# Antibody mutations at a helix-and-loop surface of a DUF2132 protein

The binder covers a patch of helices and connecting loops on a DUF2132 domain-containing protein, where exposed aromatic side chains and a cysteine lie among charged and polar groups. It is an antibody Fv, numbered sequentially along each chain. All structures and binding effects here are computed predictions, plausible but unmeasured.

Target sequence: MNTSNDPLHGKKLAEILDELLDYYGGFEGLSRKIEIRCFCIDPSVKSSLRFLRTTPWAREKVENLYLYVLRQKAKQAS

Starting design: VH: EVKLVESGPELKKPGETVKISCKASGFSLTRYAINWVKQAPGKGLKWMGWITAFLGFTTYADDFKGRFAFSLETSASTAYLQINNLKNEDTATYFCARDSRHRIILPYWGQGTTLTVSS VL: DIVMTQAPATLSVTPGDRVSLSCRASQSVYNYLYWYQQKSHESPRLLLKYTSQSLSGIPSRFSGSGSGSDFTLTINSVEPEDVGMYYCQNDVGSRATFGGGTKLEIK

Predicted starting complex, target first:
Amino acid sequence: MNTSNDPLHGKKLAEILDELLDYYGGFEGLSRKIEIRCFCIDPSVKSSLRFLRTTPWAREKVENLYLYVLRQKAKQAS
Amino acid sequence: EVKLVESGPELKKPGETVKISCKASGFSLTRYAINWVKQAPGKGLKWMGWITAFLGFTTYADDFKGRFAFSLETSASTAYLQINNLKNEDTATYFCARDSRHRIILPYWGQGTTLTVSS
Amino acid sequence: DIVMTQAPATLSVTPGDRVSLSCRASQSVYNYLYWYQQKSHESPRLLLKYTSQSLSGIPSRFSGSGSGSDFTLTINSVEPEDVGMYYCQNDVGSRATFGGGTKLEIK
């Protein structure tokens, strides 16, 4: 998490998941990037959000991956 | 009724290959992962990893990366554990278990397959 | 990986005793802690999930408590059929780790 500026401020988990799915090409791509069972076993947006909302360690992994993706997008835009 | 029935006991020599089967009934392999668990004689349970029908995705515990391979034959409702280049330390009972989909909670277990590897 | 440490390694008791089995995790596993019983020559049997939630058909004498990294399985009044191994397990990180087990035996 950024100590002086939180890039996740106001960002909903559903938006984060949608952006990650777009970036990695669906659950197939996402499941290969981050080892979380809700992405690997009969995945759907609904079931993934339910799991992430009740699973702090998994949500943290997803949010950290999202911060990584934001940094990569910033490099490509330069 | 959920059931997991494993193949029978195996007696092997070092360097050989074994393939253990786990026939599932009462649930679909497309909706649940199959986990494999090793128990050496007189030792505790050691999780080996899981496999899902979704893209054939597999996860192996660190100690089981290499000589161990999980596979599925969904049309036959059967999971497989293959162990290549067998070593004496592979002597153990191997269990298959169905998890709780998104959590590794294991309410259903096969009866175990005993593998003995000796010269 | 998360290390699960169980104590004691062996517990010798008399029927009717109240006993407690300890399970410690090397880091927080929240309440994602599951208990199994394994009798000699049998497959493991799930007793409790989410620390304290009993499965259908599990005797009420089995109860669980704890949170974070320190957990306890309690058997209120041990019966002879309770002889066996007891394992704790977590699934944090979409990977499973079992404790080394506690052997329960009758004097």

Initially, the CDR-H2 loop covers target Cys40, CDR-H3 spans target Arg37, Asp42 and Phe51, and the light-chain loops gather around target Trp57.

## Around target Arg37 and Trp57

Heavy-chain Ile104Leu is predicted to bind about as well as the starting design. Either side chain at this CDR-H3 position rests against target Arg37, suggesting that the location of the branch matters little. Isoleucine stays.

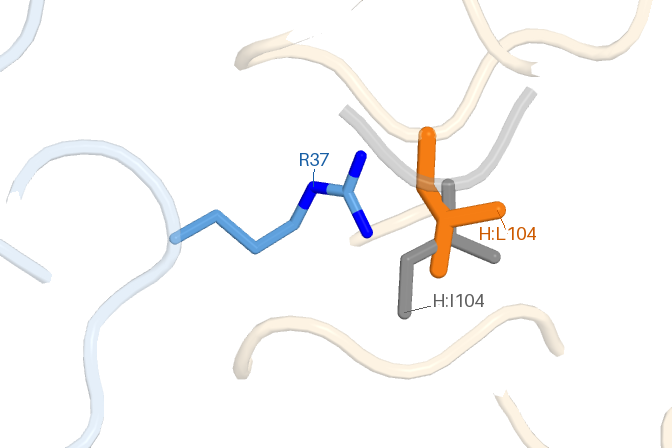
Heavy-chain Ile104Leu beside target Arg37, with the old side chain gray, the new one orange and target residues blue. Here and below, any dashes link polar atoms that lie close in one sampled model; the text goes by what most predictions agree on, which may be fewer bonds.

Light-chain Gly93Phe leaves predicted affinity about unchanged. The CDR-L3 glycine only grazes target Glu35, Trp57 and Lys61, while phenylalanine lies against the latter two. The added contact brings no clear benefit, and glycine stays.

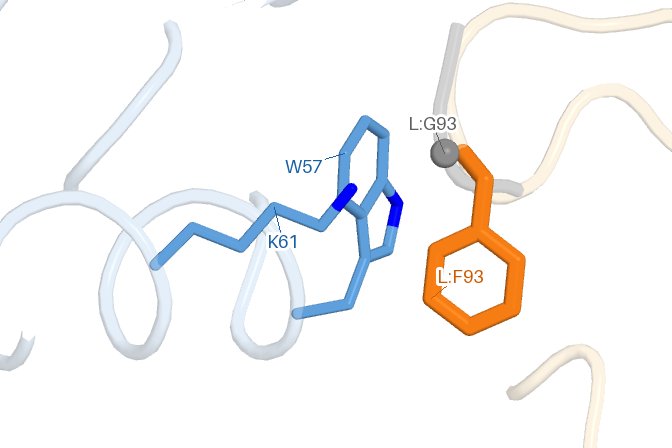
Light-chain Gly93Phe with target Trp57 and Lys61.

## CDR-H2 and the helix bearing target Phe27

With heavy-chain Phe54Ile, predicted affinity decreases, and the mutation is dropped. The original ring nestles against target Phe27, Cys40 and Pro43. A smaller, branched side chain may fill this nonpolar site poorly, although the variant cannot be placed reliably enough to tell.

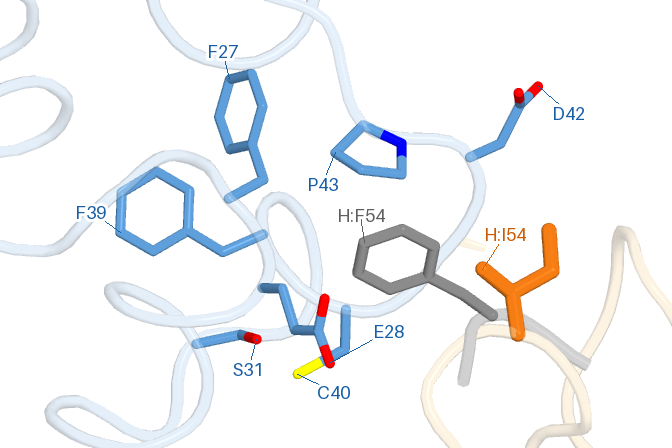
Heavy-chain Phe54Ile among target residues including Phe27, Cys40 and Pro43.

For heavy-chain Leu55Gln + heavy-chain Pro107Glu + light-chain Gly93Phe, expected affinity is higher, making this the best design so far. Glutamine keeps leucine's contact with target Glu28 and adds hydrogen bonds to target Ser31 and Arg32, so an amide seems suited to this polar helix face. The new CDR-H3 glutamate, like the proline, makes no lasting target contact. The phenylalanine meets target Trp57, which light-chain Tyr32 lets go. Gly93Phe was neutral alone and the other two are not isolated, so credit remains unassigned. All three carry forward.

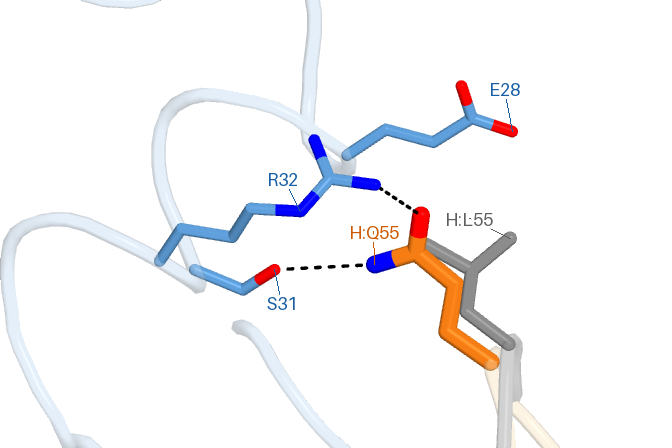
Heavy-chain Leu55Gln with target Glu28, Ser31 and Arg32.

## CDR-H3, CDR-L3 and their neighbors

The predicted verdict on heavy-chain Arg101Thr + heavy-chain Arg103Glu + light-chain Phe93Ser is a large loss. Threonine gives up a salt bridge to target Asp42 and a backbone hydrogen bond to target Arg37, though heavy-chain Ser100 gains such a bond. Glutamate still touches target Phe51 but lacks arginine's hydrogen bonds to target Thr54 and Thr55. The light-chain serine scarcely reaches target Trp57. Any of these losses could contribute, and the set is discarded.

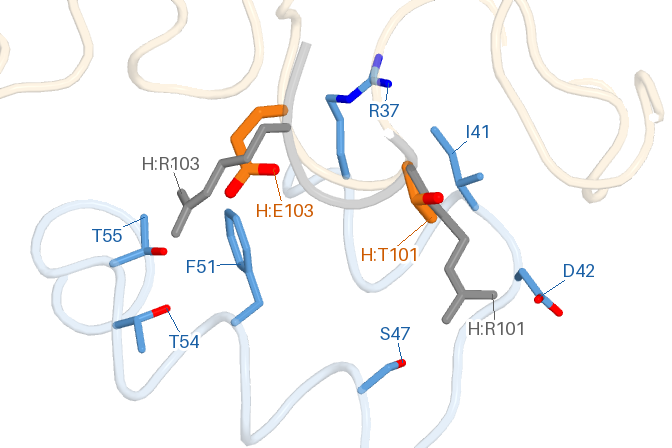
Heavy-chain Arg101Thr and Arg103Glu with target Arg37, Asp42, Phe51, Thr54 and Thr55.

Against the best design so far, heavy-chain Phe54Leu + heavy-chain Asp99Ser + light-chain Phe93His is predicted to bind far more weakly. It removes the ring beside target Phe27 and the charge that pairs with target Arg37, and makes the partner of target Trp57 more polar. No dependable pose emerges to separate these effects, and none of the mutations is kept.

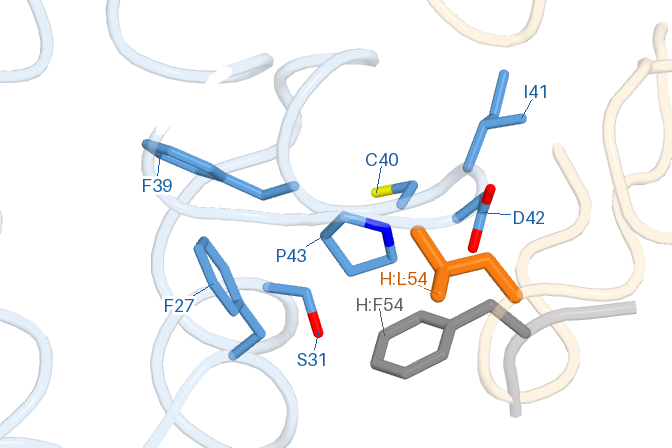
Heavy-chain Phe54Leu, overlaid on the earlier design's pose, near target Phe27, Cys40 and Pro43.

Light-chain Asp91Tyr sharply lowers modelled affinity and is rejected. The CDR-L3 aspartate only brushes target Trp57, whereas tyrosine presses against both that residue and target Arg37. However, heavy-chain Trp50 loses target Cys40, and light-chain Tyr30 loses target Pro56 and Trp57. The bulky ring may make room for itself at the expense of established contacts.

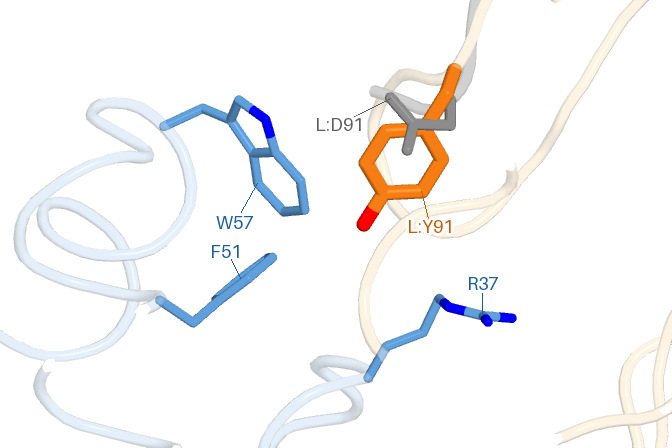
Light-chain Asp91Tyr with target Arg37, Phe51 and Trp57.

With heavy-chain Phe54Leu + Asp99Asn + Arg101Gln, computed affinity falls far below that of the best design so far, which stands. Neutral amides replace the salt-bridge partners of target Arg37 and Asp42, and the CDR-H2 ring is again absent. Amides can form hydrogen bonds but cannot pair charges; whether they find partners here is unclear because the binding geometry is uncertain.

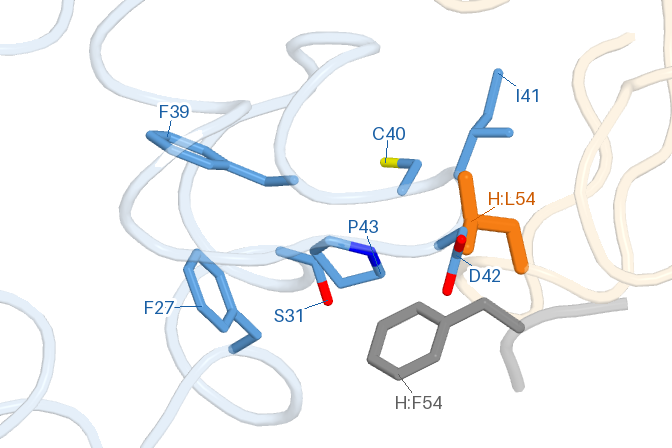
Heavy-chain Phe54Leu in this variant, laid onto the earlier design's pose beside target Phe27, Cys40 and Pro43.

For heavy-chain Thr59Lys + light-chain Asp91Asn + light-chain Phe93Met, predicted affinity is much lower. The set replaces a CDR-H2 threonine hydrogen-bonded to target Glu35, along with the acid near target Trp57 and the ring resting on it. Lysine could in principle pair with the glutamate, but there is no trustworthy pose to show the new contacts. All three are dropped.

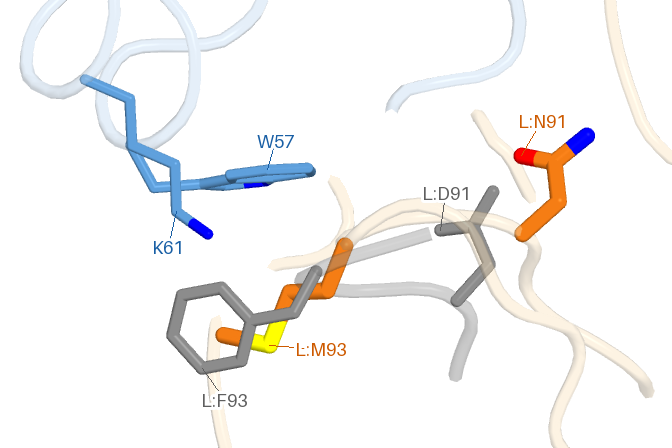
Light-chain Phe93Met and Asp91Asn with target Trp57 and Lys61.

## Around target Ser31 and Asp42

Heavy-chain Phe57Arg + Arg101Gly + Arg103Pro comes out neutral in the prediction and is not adopted. In CDR-H2, phenylalanine's packing against target Ser31 and Cys40 gives way to an arginine that touches and hydrogen-bonds to that serine. Glycine loses the salt bridge to target Asp42 but preserves the backbone bond to target Arg37. Proline forfeits the bonds to target Thr54 and Thr55 and most contact with target Phe51. Either the two CDR-H3 arginines are dispensable, or gains offset their loss.

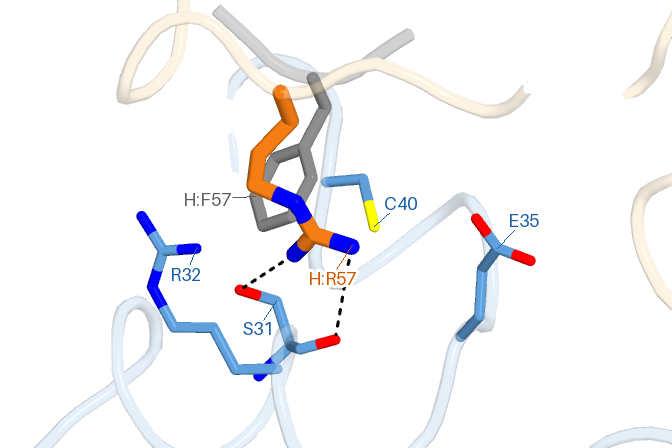
Heavy-chain Phe57Arg with target Ser31, Arg32, Glu35 and Cys40.

The heavy-chain Arg31His + Phe54Tyr + Gln55Glu design is expected to bind far more weakly than the best so far, and is set aside. It replaces the CDR-H1 arginine paired with target Asp42, adds a hydroxyl to the ring beside target Phe27, and puts an acid where glutamine touched target Glu28. Charge repulsion and an ill-fitting hydroxyl are plausible causes, but the new contacts remain unresolved.

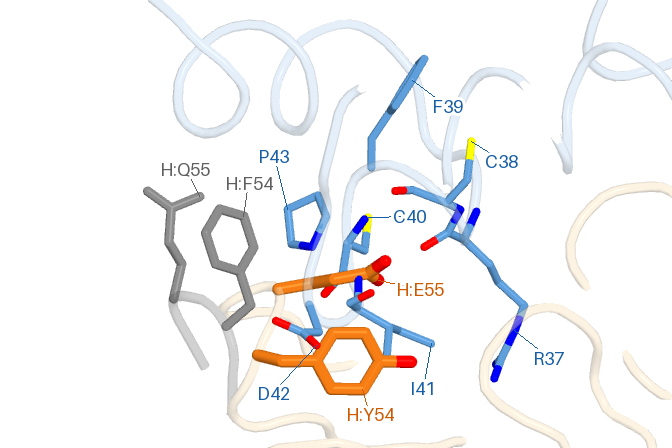
Heavy-chain Phe54Tyr and Gln55Glu, overlaid on the earlier design's pose, with target Arg37 through Pro43.

Heavy-chain Arg101Val + light-chain Ser94Asn + light-chain Arg95Pro greatly reduces predicted affinity and is not kept. Beforehand, the first two positions both hydrogen-bond to target Arg37, while the third has no persistent partner. Branched valine or rigid proline might distort the loops around that target arginine, though the variant's placement is too uncertain to confirm this.

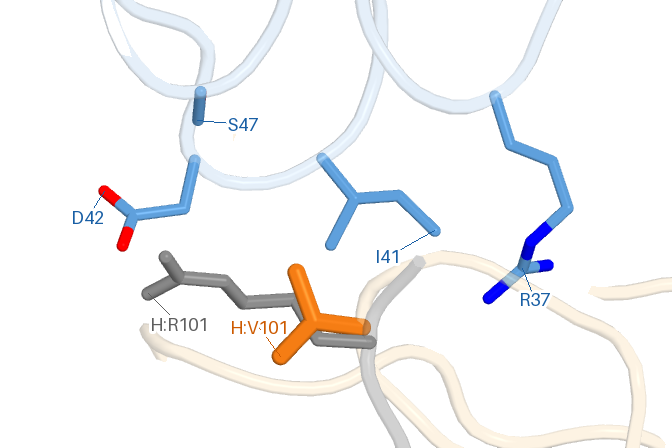
Heavy-chain Arg101Val with target Arg37, Ile41, Asp42 and Ser47.

## Around target Cys40 and Ile41

With heavy-chain Phe57Val + heavy-chain Thr59Trp + light-chain Phe93Met, modelled affinity decreases, so the best design so far stands. Valine retains target Cys40 but loses target Ser31. Tryptophan trades threonine's hydrogen bond to target Glu35 for packing against that residue and the cysteine. Methionine keeps contact with target Trp57 and adds target Lys61. The extra packing may not repay the lost hydrogen bond, but the individual effects are unknown.

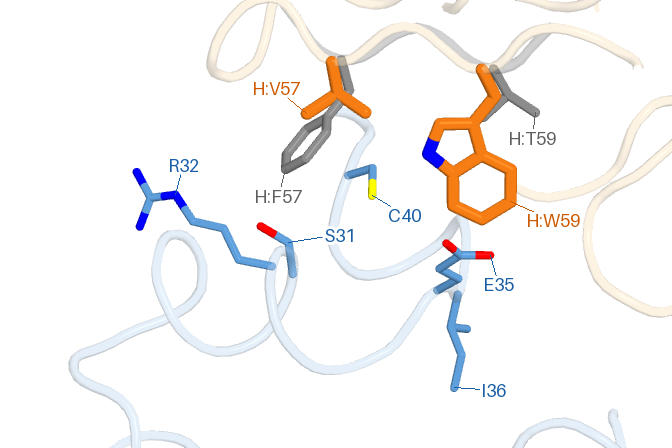
Heavy-chain Thr59Trp and Phe57Val with target Ser31, Glu35 and Cys40.

For heavy-chain Ala33Gly, expected affinity is similar to that of the best design so far. Both residues at this CDR-H1 position merely skim target Arg37 and Ile41, consistent with a methyl group that contributes little. Alanine stays.

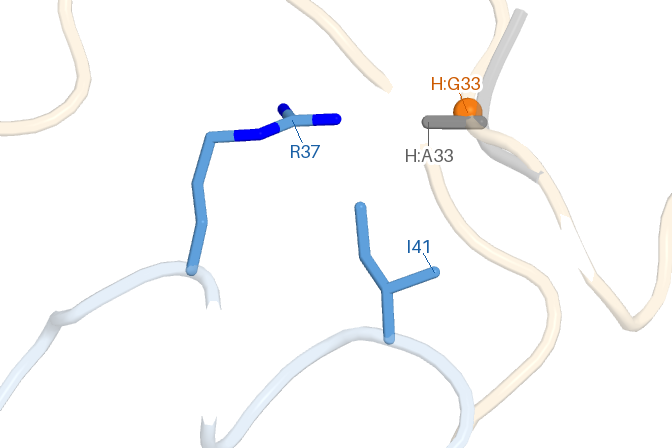
Heavy-chain Ala33Gly with target Arg37 and Ile41.

The predicted verdict on heavy-chain Phe57Leu is a large gain, and the mutation is kept. Leucine holds on to target Cys40 and exchanges contact with target Ser31 for target Arg32. Light-chain Arg95 also regains the salt bridge to target Glu35 that it had at the start. A medium-sized aliphatic group may fit here better than a broad ring, and because it changes alone, the gain belongs to this mutation.

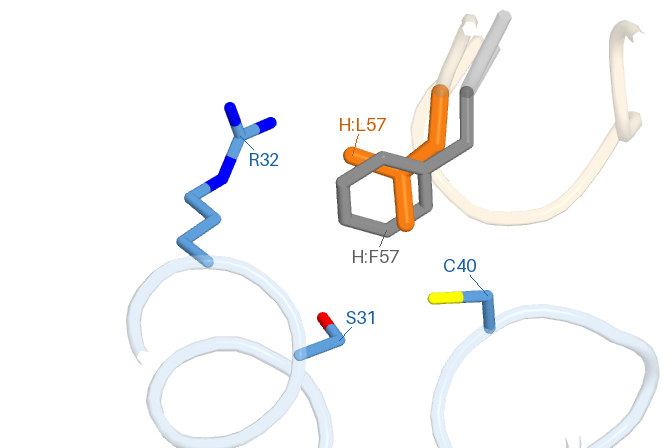
Heavy-chain Phe57Leu with target Ser31, Arg32 and Cys40.

Compared with that leucine design, heavy-chain Ala33Gly + heavy-chain Arg101Gly + light-chain Tyr32Gln is predicted to bind more tightly, and all three are kept. Heavy-chain Gly33 gives up the packing that alanine now makes with target Ile41. Heavy-chain Gly101 sheds its contacts with target Asp42 but retains the backbone bond to target Arg37. In CDR-L1, glutamine hydrogen-bonds to target Trp57, replacing tyrosine's contacts with target Thr54 and Thr55.

Elsewhere, heavy-chain Trp50 gains target Glu35, while heavy-chain His102 and Ile104 lose contacts, including those with target Arg37. With so much lost, the contacts do not readily explain the improvement.

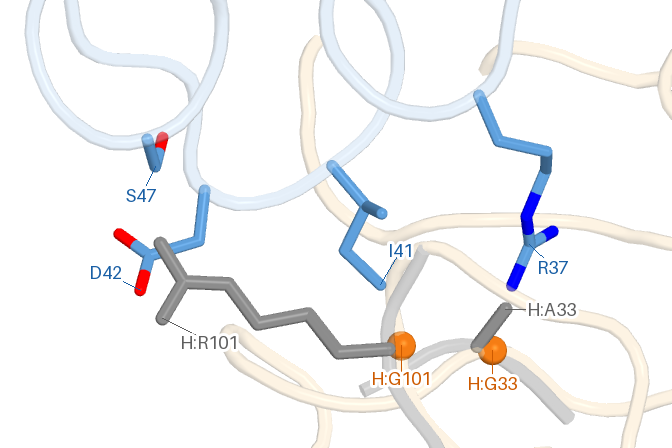
Heavy-chain Arg101Gly and Ala33Gly with target Arg37, Ile41, Asp42 and Ser47.

## The whole interface

This last design is the best overall, with a confidently modelled interface and predicted binding far better than at the start. It carries heavy-chain Ala33Gly + Leu55Gln + Phe57Leu + Arg101Gly + Pro107Glu and light-chain Tyr32Gln + Gly93Phe.

Final design: VH: EVKLVESGPELKKPGETVKISCKASGFSLTRYGINWVKQAPGKGLKWMGWITAFQGLTTYADDFKGRFAFSLETSASTAYLQINNLKNEDTATYFCARDSGHRIILEYWGQGTTLTVSS VL: DIVMTQAPATLSVTPGDRVSLSCRASQSVYNQLYWYQQKSHESPRLLLKYTSQSLSGIPSRFSGSGSGSDFTLTINSVEPEDVGMYYCQNDVFSRATFGGGTKLEIK

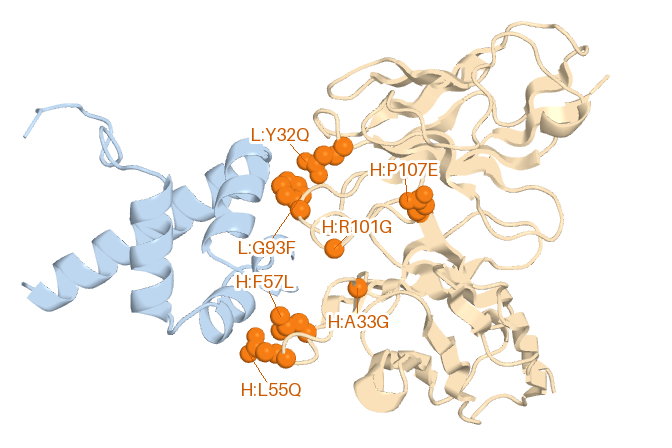
The final complex, with the target pale blue, the binder pale orange and side chains that differ from the start as orange spheres.

The predictions favor nonpolar cover over target Cys40, supplied by heavy-chain Trp50, Phe54 and Leu57, with single mutations supporting the latter two. Alongside, they favor neutral hydrogen-bonding groups, heavy-chain Gln55 for target Ser31 and Arg32 and heavy-chain Thr59 for target Glu35, though that evidence comes from combined mutations.

In the favored design, target Arg37 is held by an acid at heavy-chain 99, the backbone of heavy-chain 101 and a small polar residue at light-chain 94. Heavy-chain His102 and Arg103 cover target Phe51, and light-chain Arg95 pairs with target Glu35. Target Trp57 receives packing from light-chain Tyr30, Val92 and Phe93 and a hydrogen bond from light-chain Gln32. A salt bridge from heavy-chain 101 to target Asp42 appears optional, although glycine is the only replacement seen in designs that hold up.

The predictions argue against replacing heavy-chain Phe54 or putting a bulky ring at light-chain 91. Less directly, they discourage neutralizing heavy-chain Asp99 or placing an acid beside target Glu28.